User: The target is the circadian clock protein KaiB from Hymenobacter: MAEAATPLEEDLSFVPEYDLQLYIAGSSPTSMRALDNLRAICAQYLSGRHQLAVVDLHQHPERASEDEVLGVPMLLKKRPGLVRRLVGDLSNRDRVLKALGLL

The starting nanobody, numbered sequentially along its chain, is: QVQLQESGGGLVQAGGSLRLSCAASGSGLRPFGDGWYRQAPGKQRELLASIFSNGSTTYADSVKDRFTISRDNAKNTVYLQINSLKPEDTAVYYCNSLAEGASGDFRLYWGQGTQVTVSS

Predicted starting complex, target first:
């Protein structure tokens, strides 16, 4: 199934500076707010500089312990720098920016 | 990989309307949530509206009565109907989509934007 990657494939040519994950609990209102808030921040500050994946713990409950999820929703910044975790709906913009190293 | 393409922008007189489209293509598309944003020159990009796979929608207060987000799942296309346009609505409008890739995670994809210009 695996195919050899070429050096010129877009995925191999671009490693986003920010590697972000958001852990959610289904389509709960708090999870949807967190997603809206995070996407707005990524659009405002990290356009072209990030990748974002969303992990739904209703679909992948094992990821909660594997990734040390402290609560839901939770932002995980895997890169750059130190790993940072921020629990909540991400409505405090300054707290999110500080966790991302943008303040 | 999912690709998004916005269309439907253009020049319109104040009071007019446009329907913006965001067509998604790629393998394994399973959208979870889509959003529309805009960015005027010198300003920060702002979230205008979101639509989720369960049908729920959200709107920014600034556009709540004038803009409507909707989705055609058969075409993998999200729309933003923008009515009663004002010169301050002039901006590049962007869509994004959280779509499930082959790995099962939802990944965020951005479009390249479409210009809307509202003349007074």
């Amino acid at each position: 199934m695996a195919e050899a990657a070429t050096p010129l494939e877009e995925d191999l040519s671009f490693v986003p500076e920010y590697d972000l994950q958001l852990y959610i609990a289904g389509s709960s209102p708090t999870s949807m707010r967190a997603l809206d808030n995070l996407r707005a921040i990524c659009a405002q500050y990290l356009s072209g500089r990030h990748q974002l994946a969303v992990v739904d713990l209703h679909q992948h409950p094992e990821r909660a312990s594997e990734d040390e999820v402290l609560g839901v929703p939770m932002l995980l910044k895997k890169r750059p720098g130190l790993v940072r975790r921020l629990v909540g709906d991400l409505s405090n913009r300054d707290r999110v920016l500080k966790a991302l190293g943008l303040l | 990989q999912v690709q998004l393409q916005e269309s439907g922008g253009g020049l319109v007189q104040a009071g007019g309307s446009l329907r913006l489209s965001c067509a998604a293509s790629g393998s394994g598309l399973r959208p979870f949530g889509d959003g529309w944003y805009r960015q005027a020159p010198g300003k920060q990009r702002e979230l205008l509206a979101s639509i989720f796979s369960n049908g729920s929608t959200t709107y920014a207060d600034s556009v709540k009565d004038r803009f409507t987000i909707s989705r055609d799942n058969a075409k993998n296309t999200v729309y933003l109907q923008i009515n009663s346009l004002k010169p301050e609505d002039t901006a590049v409008y962007y869509c994004n989509s959280l779509a499930e890739g082959a790995s099962g995670d939802f990944r965020l994809y951005w479009g390249q934007g479409t210009q809307v210009t509202v003349s007074s």

Expert: All structures and outcomes here come from computation, and none is measured in an experiment.

User: The first step swaps the binder's leucine 108 to tyrosine. This CDR3 residue rests against the target's Arg39 and Leu52 and pairs backbones with Leu52. What happens?

Expert: Predicted affinity decreases sharply. The variant has no reliable pose, so its contacts are unknown. A rigid ring may be too bulky beside the paired backbones.

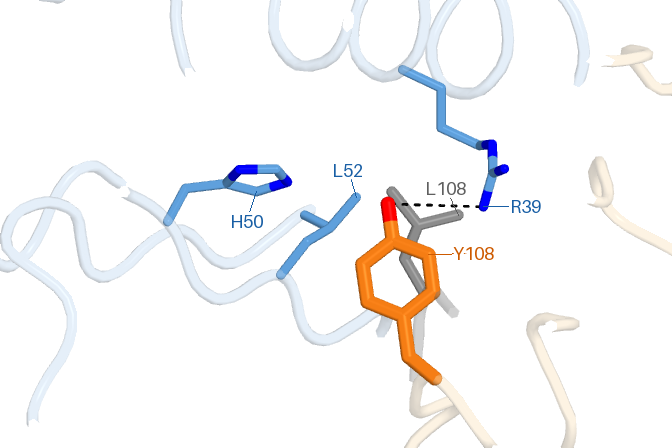
Leucine 108 to tyrosine near Arg39, His50 and Leu52, with the old side chain gray, the new one orange and target residues blue. Each close-up shows one of several predicted models, with close polar atoms joined by dashes; the text follows the consensus of the predictions, so the two can differ.

User: Back on the starting design, what about aspartate 34 to glutamine in CDR1? Asp34 only grazes the target's Arg39.

Expert: The swap is computed to be strongly unfavorable, and the binder's placement becomes uncertain. Even with little contact, a negative charge may help offset that arginine, which neutral glutamine cannot do.

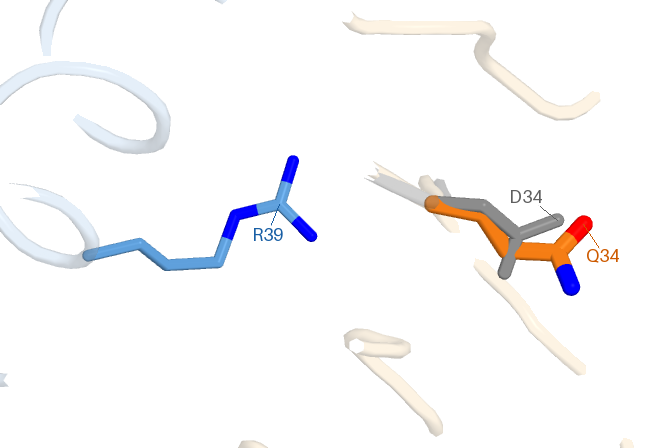
Aspartate 34 to glutamine near the target's Arg39, overlaid on the earlier pose.

User: And asparagine 54 to leucine? In CDR2, Asn54 lies against the target's Ser27.

Expert: Predicted affinity decreases, though less steeply. No dependable pose emerges, but a greasy side chain plausibly suits this polar loop residue less well than an amide does.

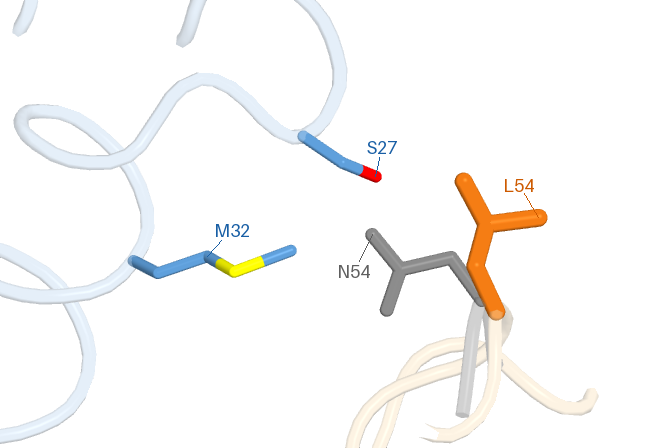
Asparagine 54 to leucine near the target's Ser27 and Met32, overlaid on the earlier pose.

User: Also in CDR2, Phe52 sits on the target's helical Met32 and Leu35. How does phenylalanine 52 to tryptophan fare?

Expert: It is computed to be unfavorable. The new contacts cannot be trusted, though the fused rings may be too wide to lie well against the helix.

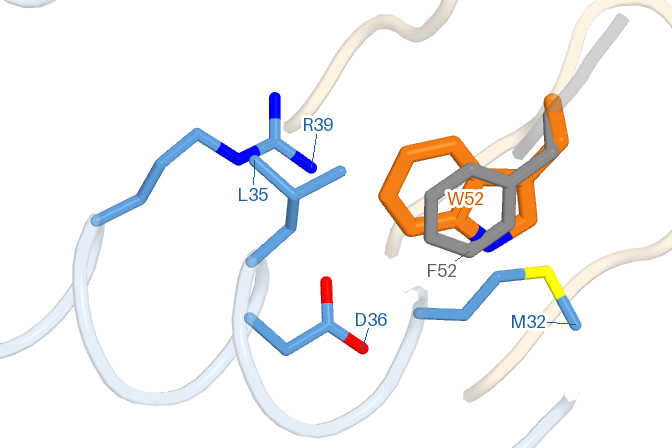
Phenylalanine 52 to tryptophan near the target's Met32, Leu35, Asp36 and Arg39.

User: Next come glycine 104 to aspartate and leucine 108 to isoleucine, both in CDR3. Gly104 brushes the target's His60, while Leu108 meets its Arg39 and Leu52.

Expert: Together they bring a large decrease in predicted affinity and leave the pose unresolved. The loop may need glycine's flexibility, or isoleucine's branch near the backbone may fit poorly. This step cannot separate the two.

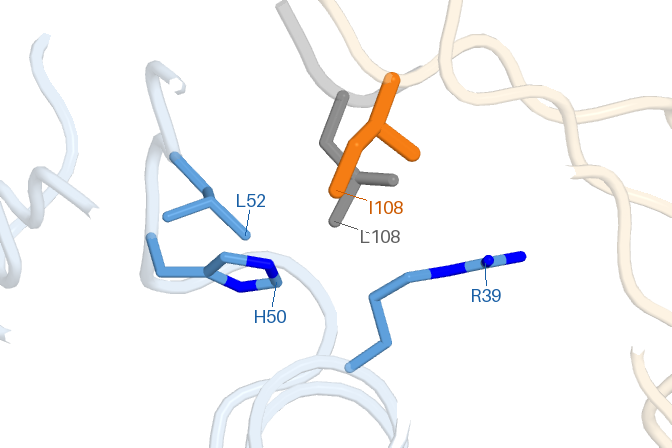
Leucine 108 to isoleucine near the target's Arg39, His50 and Leu52.

User: What of serine 50 to arginine with phenylalanine 106 to arginine? Ser50 in CDR2 hydrogen-bonds to the target's Asp36, and Phe106 in CDR3 pairs backbones with its Val54.

Expert: The pair is computed to be highly unfavorable, with no convincing pose. Either swap could be responsible, since each adds a long, positive side chain to an interface already holding the target's Arg39.

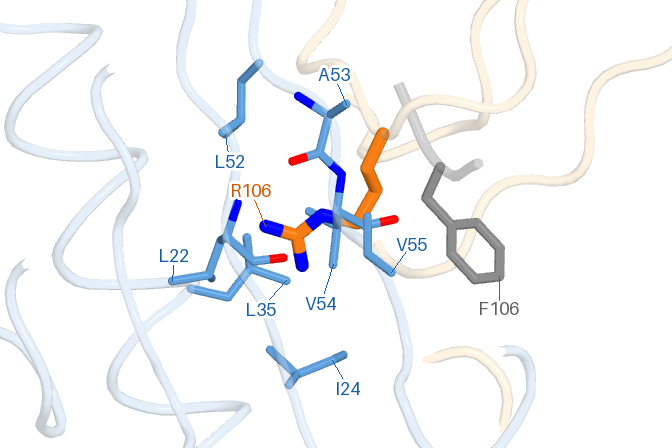
Phenylalanine 106 to arginine near the target's Leu52, Ala53, Val54 and Val55, overlaid on the earlier pose.

User: Leu98 in CDR3 nestles among the target's Leu35, Arg39 and Val54. What does leucine 98 to asparagine do?

Expert: Predicted affinity decreases greatly. The complex is too uncertain to give contacts, but a shorter, polar side chain probably cannot replace leucine's fit on this largely hydrophobic patch.

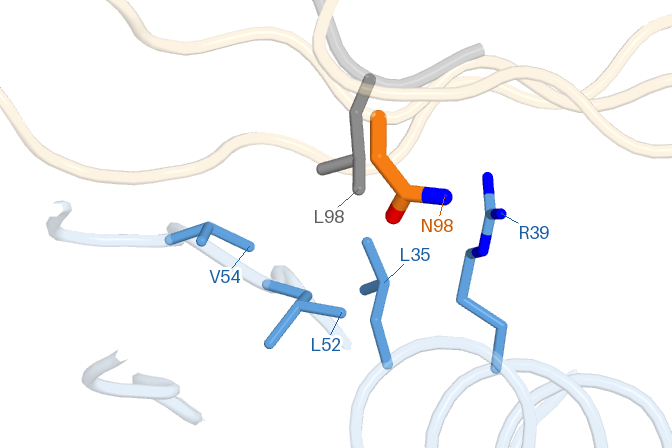
Leucine 98 to asparagine near the target's Leu35, Arg39 and Val54, overlaid on the earlier pose.

User: Now take glycine 35 to proline in CDR1 and serine 56 to isoleucine in CDR2. Gly35 just reaches the target's Arg39, and Ser56 skims its Met32.

Expert: This combination is computed to be very unfavorable and yields no settled pose. Such light contacts explain little. Proline might distort the binder's backbone, but its effect is not isolated.

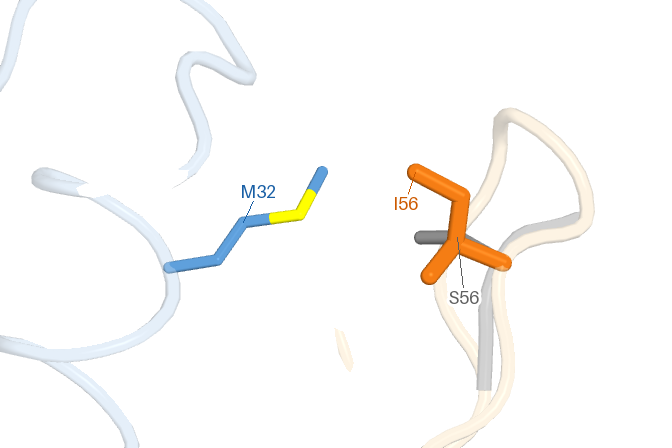
Serine 56 to isoleucine near the target's Met32, overlaid on the earlier pose.

User: How about aspartate 34 to tryptophan, again at the position that grazes the target's Arg39?

Expert: There is a steep decrease in predicted affinity, and the pose is unreliable. Glutamine and tryptophan differ widely in size yet both remove the negative charge, which suggests that the charge matters.

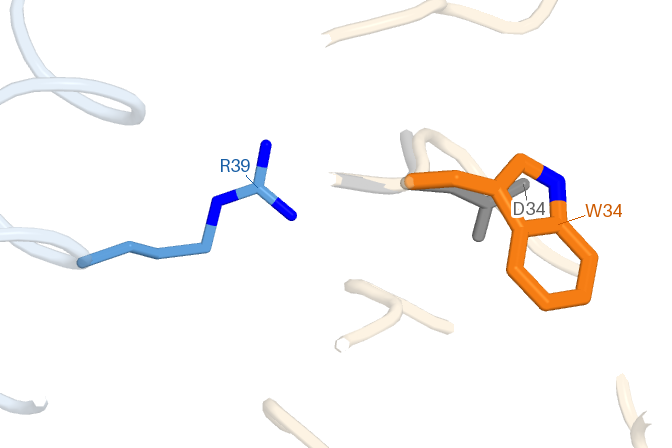
Aspartate 34 to tryptophan near the target's Arg39, overlaid on the earlier pose.

User: Suppose we combine glycine 33 to tryptophan in CDR1 with asparagine 96 to tryptophan in CDR3. Gly33 has faint contact with the target's Arg39, and Asn96 hydrogen-bonds to it.

Expert: That is computed to be severely unfavorable, without a credible pose. Two large rings may crowd the arginine, and its partner amide is gone, though neither swap can be blamed individually.

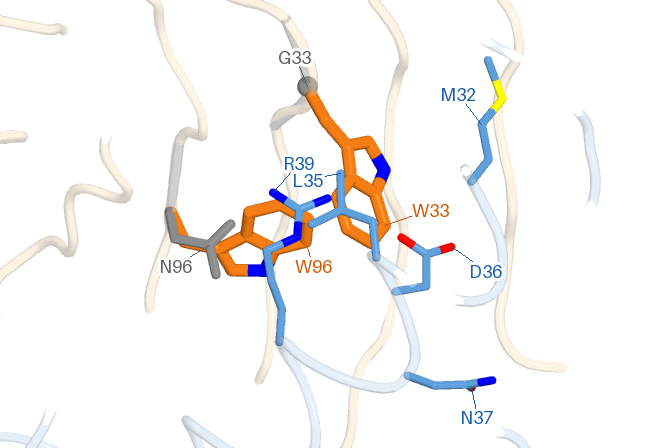
Glycine 33 to tryptophan and asparagine 96 to tryptophan near the target's Leu35, Asp36 and Arg39, overlaid on the earlier pose.

User: What about glycine 104 to leucine alone, where CDR3 brushes the target's His60?

Expert: Predicted affinity decreases by a wide margin, and the binder has no clear placement. The loop may adopt a bend that favors glycine, which would also fit the step containing Asp104.

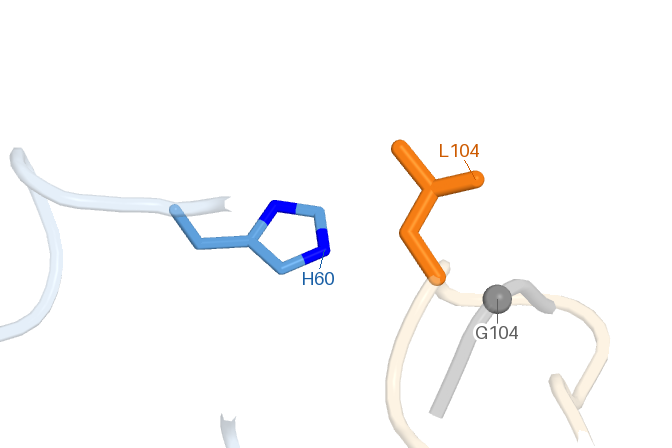
Glycine 104 to leucine near the target's His60.

User: And leucine 98 to tyrosine, on the patch formed by the target's Leu35, Arg39 and Val54?

Expert: It is computed to be strongly unfavorable. No trustworthy contacts emerge, but the ring may overfill the space. Alongside the asparagine result, this suggests that both size and polarity matter.

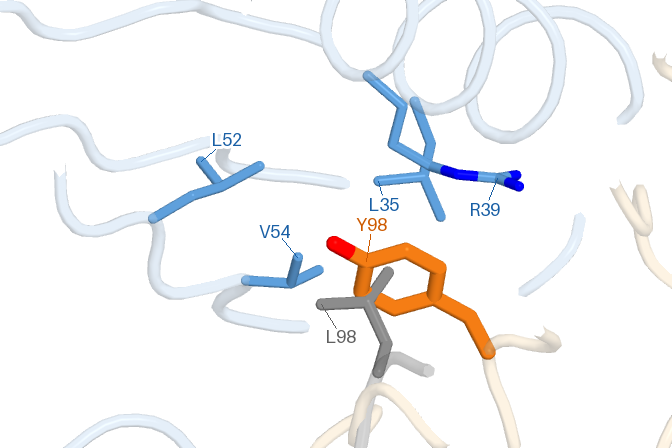
Leucine 98 to tyrosine near the target's Leu35, Arg39 and Val54.

User: The next step pairs leucine 98 to isoleucine with leucine 108 to isoleucine. Both leucines touch the target's Arg39, with Leu98 also on its Leu35 and Val54, and Leu108 on its Leu52.

Expert: Predicted affinity decreases heavily, leaving the pose in doubt. Isoleucine keeps leucine's size and hydrophobicity but branches closer to the backbone, so shape probably matters at one or both positions.

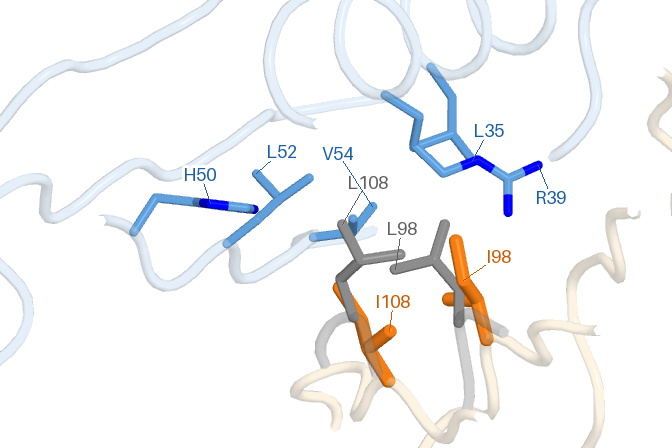
Leucine 98 to isoleucine and leucine 108 to isoleucine near the target's Leu35, Arg39, Leu52 and Val54.

User: What about serine 56 to alanine with leucine 98 to phenylalanine? Ser56 skims the target's Met32, and Leu98 covers its Leu35, Arg39 and Val54.

Expert: These swaps are computed to be highly unfavorable together, with no reliable pose. An oversized ring at 98 would agree with the tyrosine result, although Ala56 may contribute.

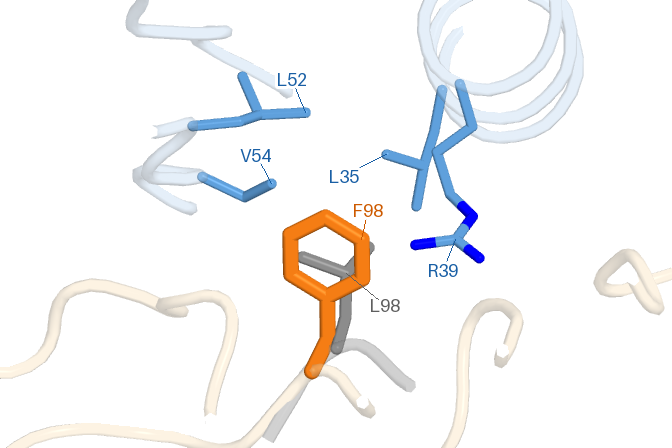
Leucine 98 to phenylalanine near the target's Leu35, Arg39 and Val54.

User: How does phenylalanine 52 to tyrosine fare, where the ring sits on the target's Met32 and Leu35?

Expert: Predicted affinity increases greatly, and this becomes the working design. Tyr52 keeps both contacts, also lies against the target's Asp36, and hydrogen-bonds to Asp36 and Arg39. Elsewhere, the binder's Tyr37 gains a hydrogen bond to Arg39, its Arg45 pairs backbones with the target's Gln44, and its Phe106 settles onto Val54. Tyrosine likely works because it keeps the single ring, unlike tryptophan, while adding a hydroxyl that reaches the charged pair.

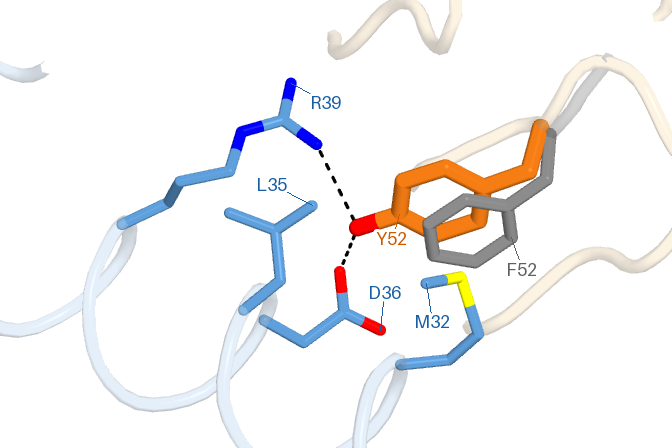
Phenylalanine 52 to tyrosine near the target's Met32, Leu35, Asp36 and Arg39.

User: With Tyr52 kept, what about phenylalanine 32 to leucine and leucine 108 to glutamate? In the working design, Phe32 in CDR1 touches the target's Ile24, Met32 and Leu35, and Leu108 rests on its Leu52.

Expert: The pair is computed to be strongly favorable, and both swaps are kept. Leu32 holds those three contacts and adds the target's Val54, which the binder's Leu98 no longer touches. Glu108 stays on Leu52 and hydrogen-bonds to the target's His50. The binder's Leu47 now contacts Arg39, its Ser50 hydrogen-bonds to Arg39, and its Ser53 to Ser27.

Leucine may fit the hydrophobic patch more snugly than the ring. Glutamate, slimmer than tyrosine and without isoleucine's early branch, may combine packing with a polar tip. Neither swap can claim the gain alone.

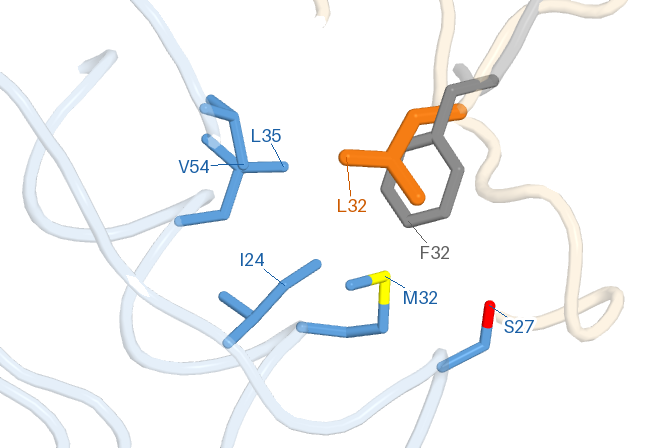
Phenylalanine 32 to leucine near the target's Ile24, Met32, Leu35 and Val54.

User: Which design is best overall, and what does this target want from a binder?

Expert: The best carries Leu32, Tyr52 and Glu108, with a confidently modelled interface and a large increase in predicted affinity over the start: QVQLQESGGGLVQAGGSLRLSCAASGSGLRPLGDGWYRQAPGKQRELLASIYSNGSTTYADSVKDRFTISRDNAKNTVYLQINSLKPEDTAVYYCNSLAEGASGDFREYWGQGTQVTVSS

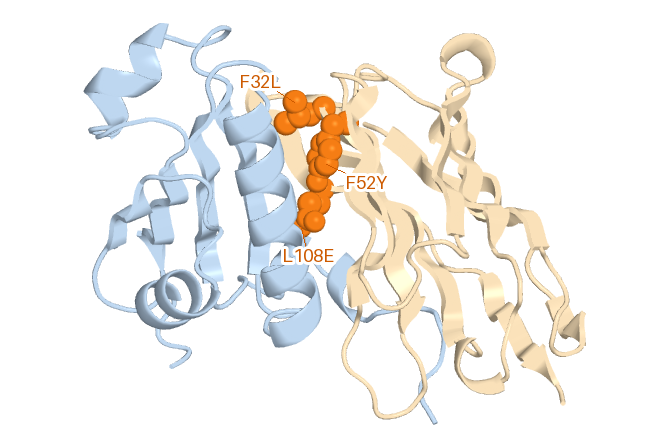
The final complex, with the target pale blue, the binder pale orange and the side chains that differ from the start as orange spheres.

The predictions favor polar partners around the target's Asp36 and Arg39. The binder's Tyr52 and Ser50 hydrogen-bond to both, Thr58 to Asp36, and Tyr37 and Asn96 to Arg39, with acidic Asp34 retained. Tyrosine at 52 is the only improvement traced to a single swap.

They also favor leucines at binder positions 32 and 98 over the hydrophobic patch around the target's Leu35. In CDR3, Phe106 pairs backbones with the target's Val54, Glu108 offers a flexible, polar-tipped chain to its Leu52 and His50, and position 104 does best as glycine. In CDR2, small polar Ser53 and Asn54 suit the target's Ser27.

The predictions argue against tryptophan at 52, tyrosine at 108, leucine at 54 or 104, removing the charge at 34, and polar or aromatic replacements for Leu98. Proline at 35, arginines at 50 and 106, tryptophans at 33 and 96, and the isoleucine swaps appear only in unfavorable pairs, so their individual costs remain uncertain.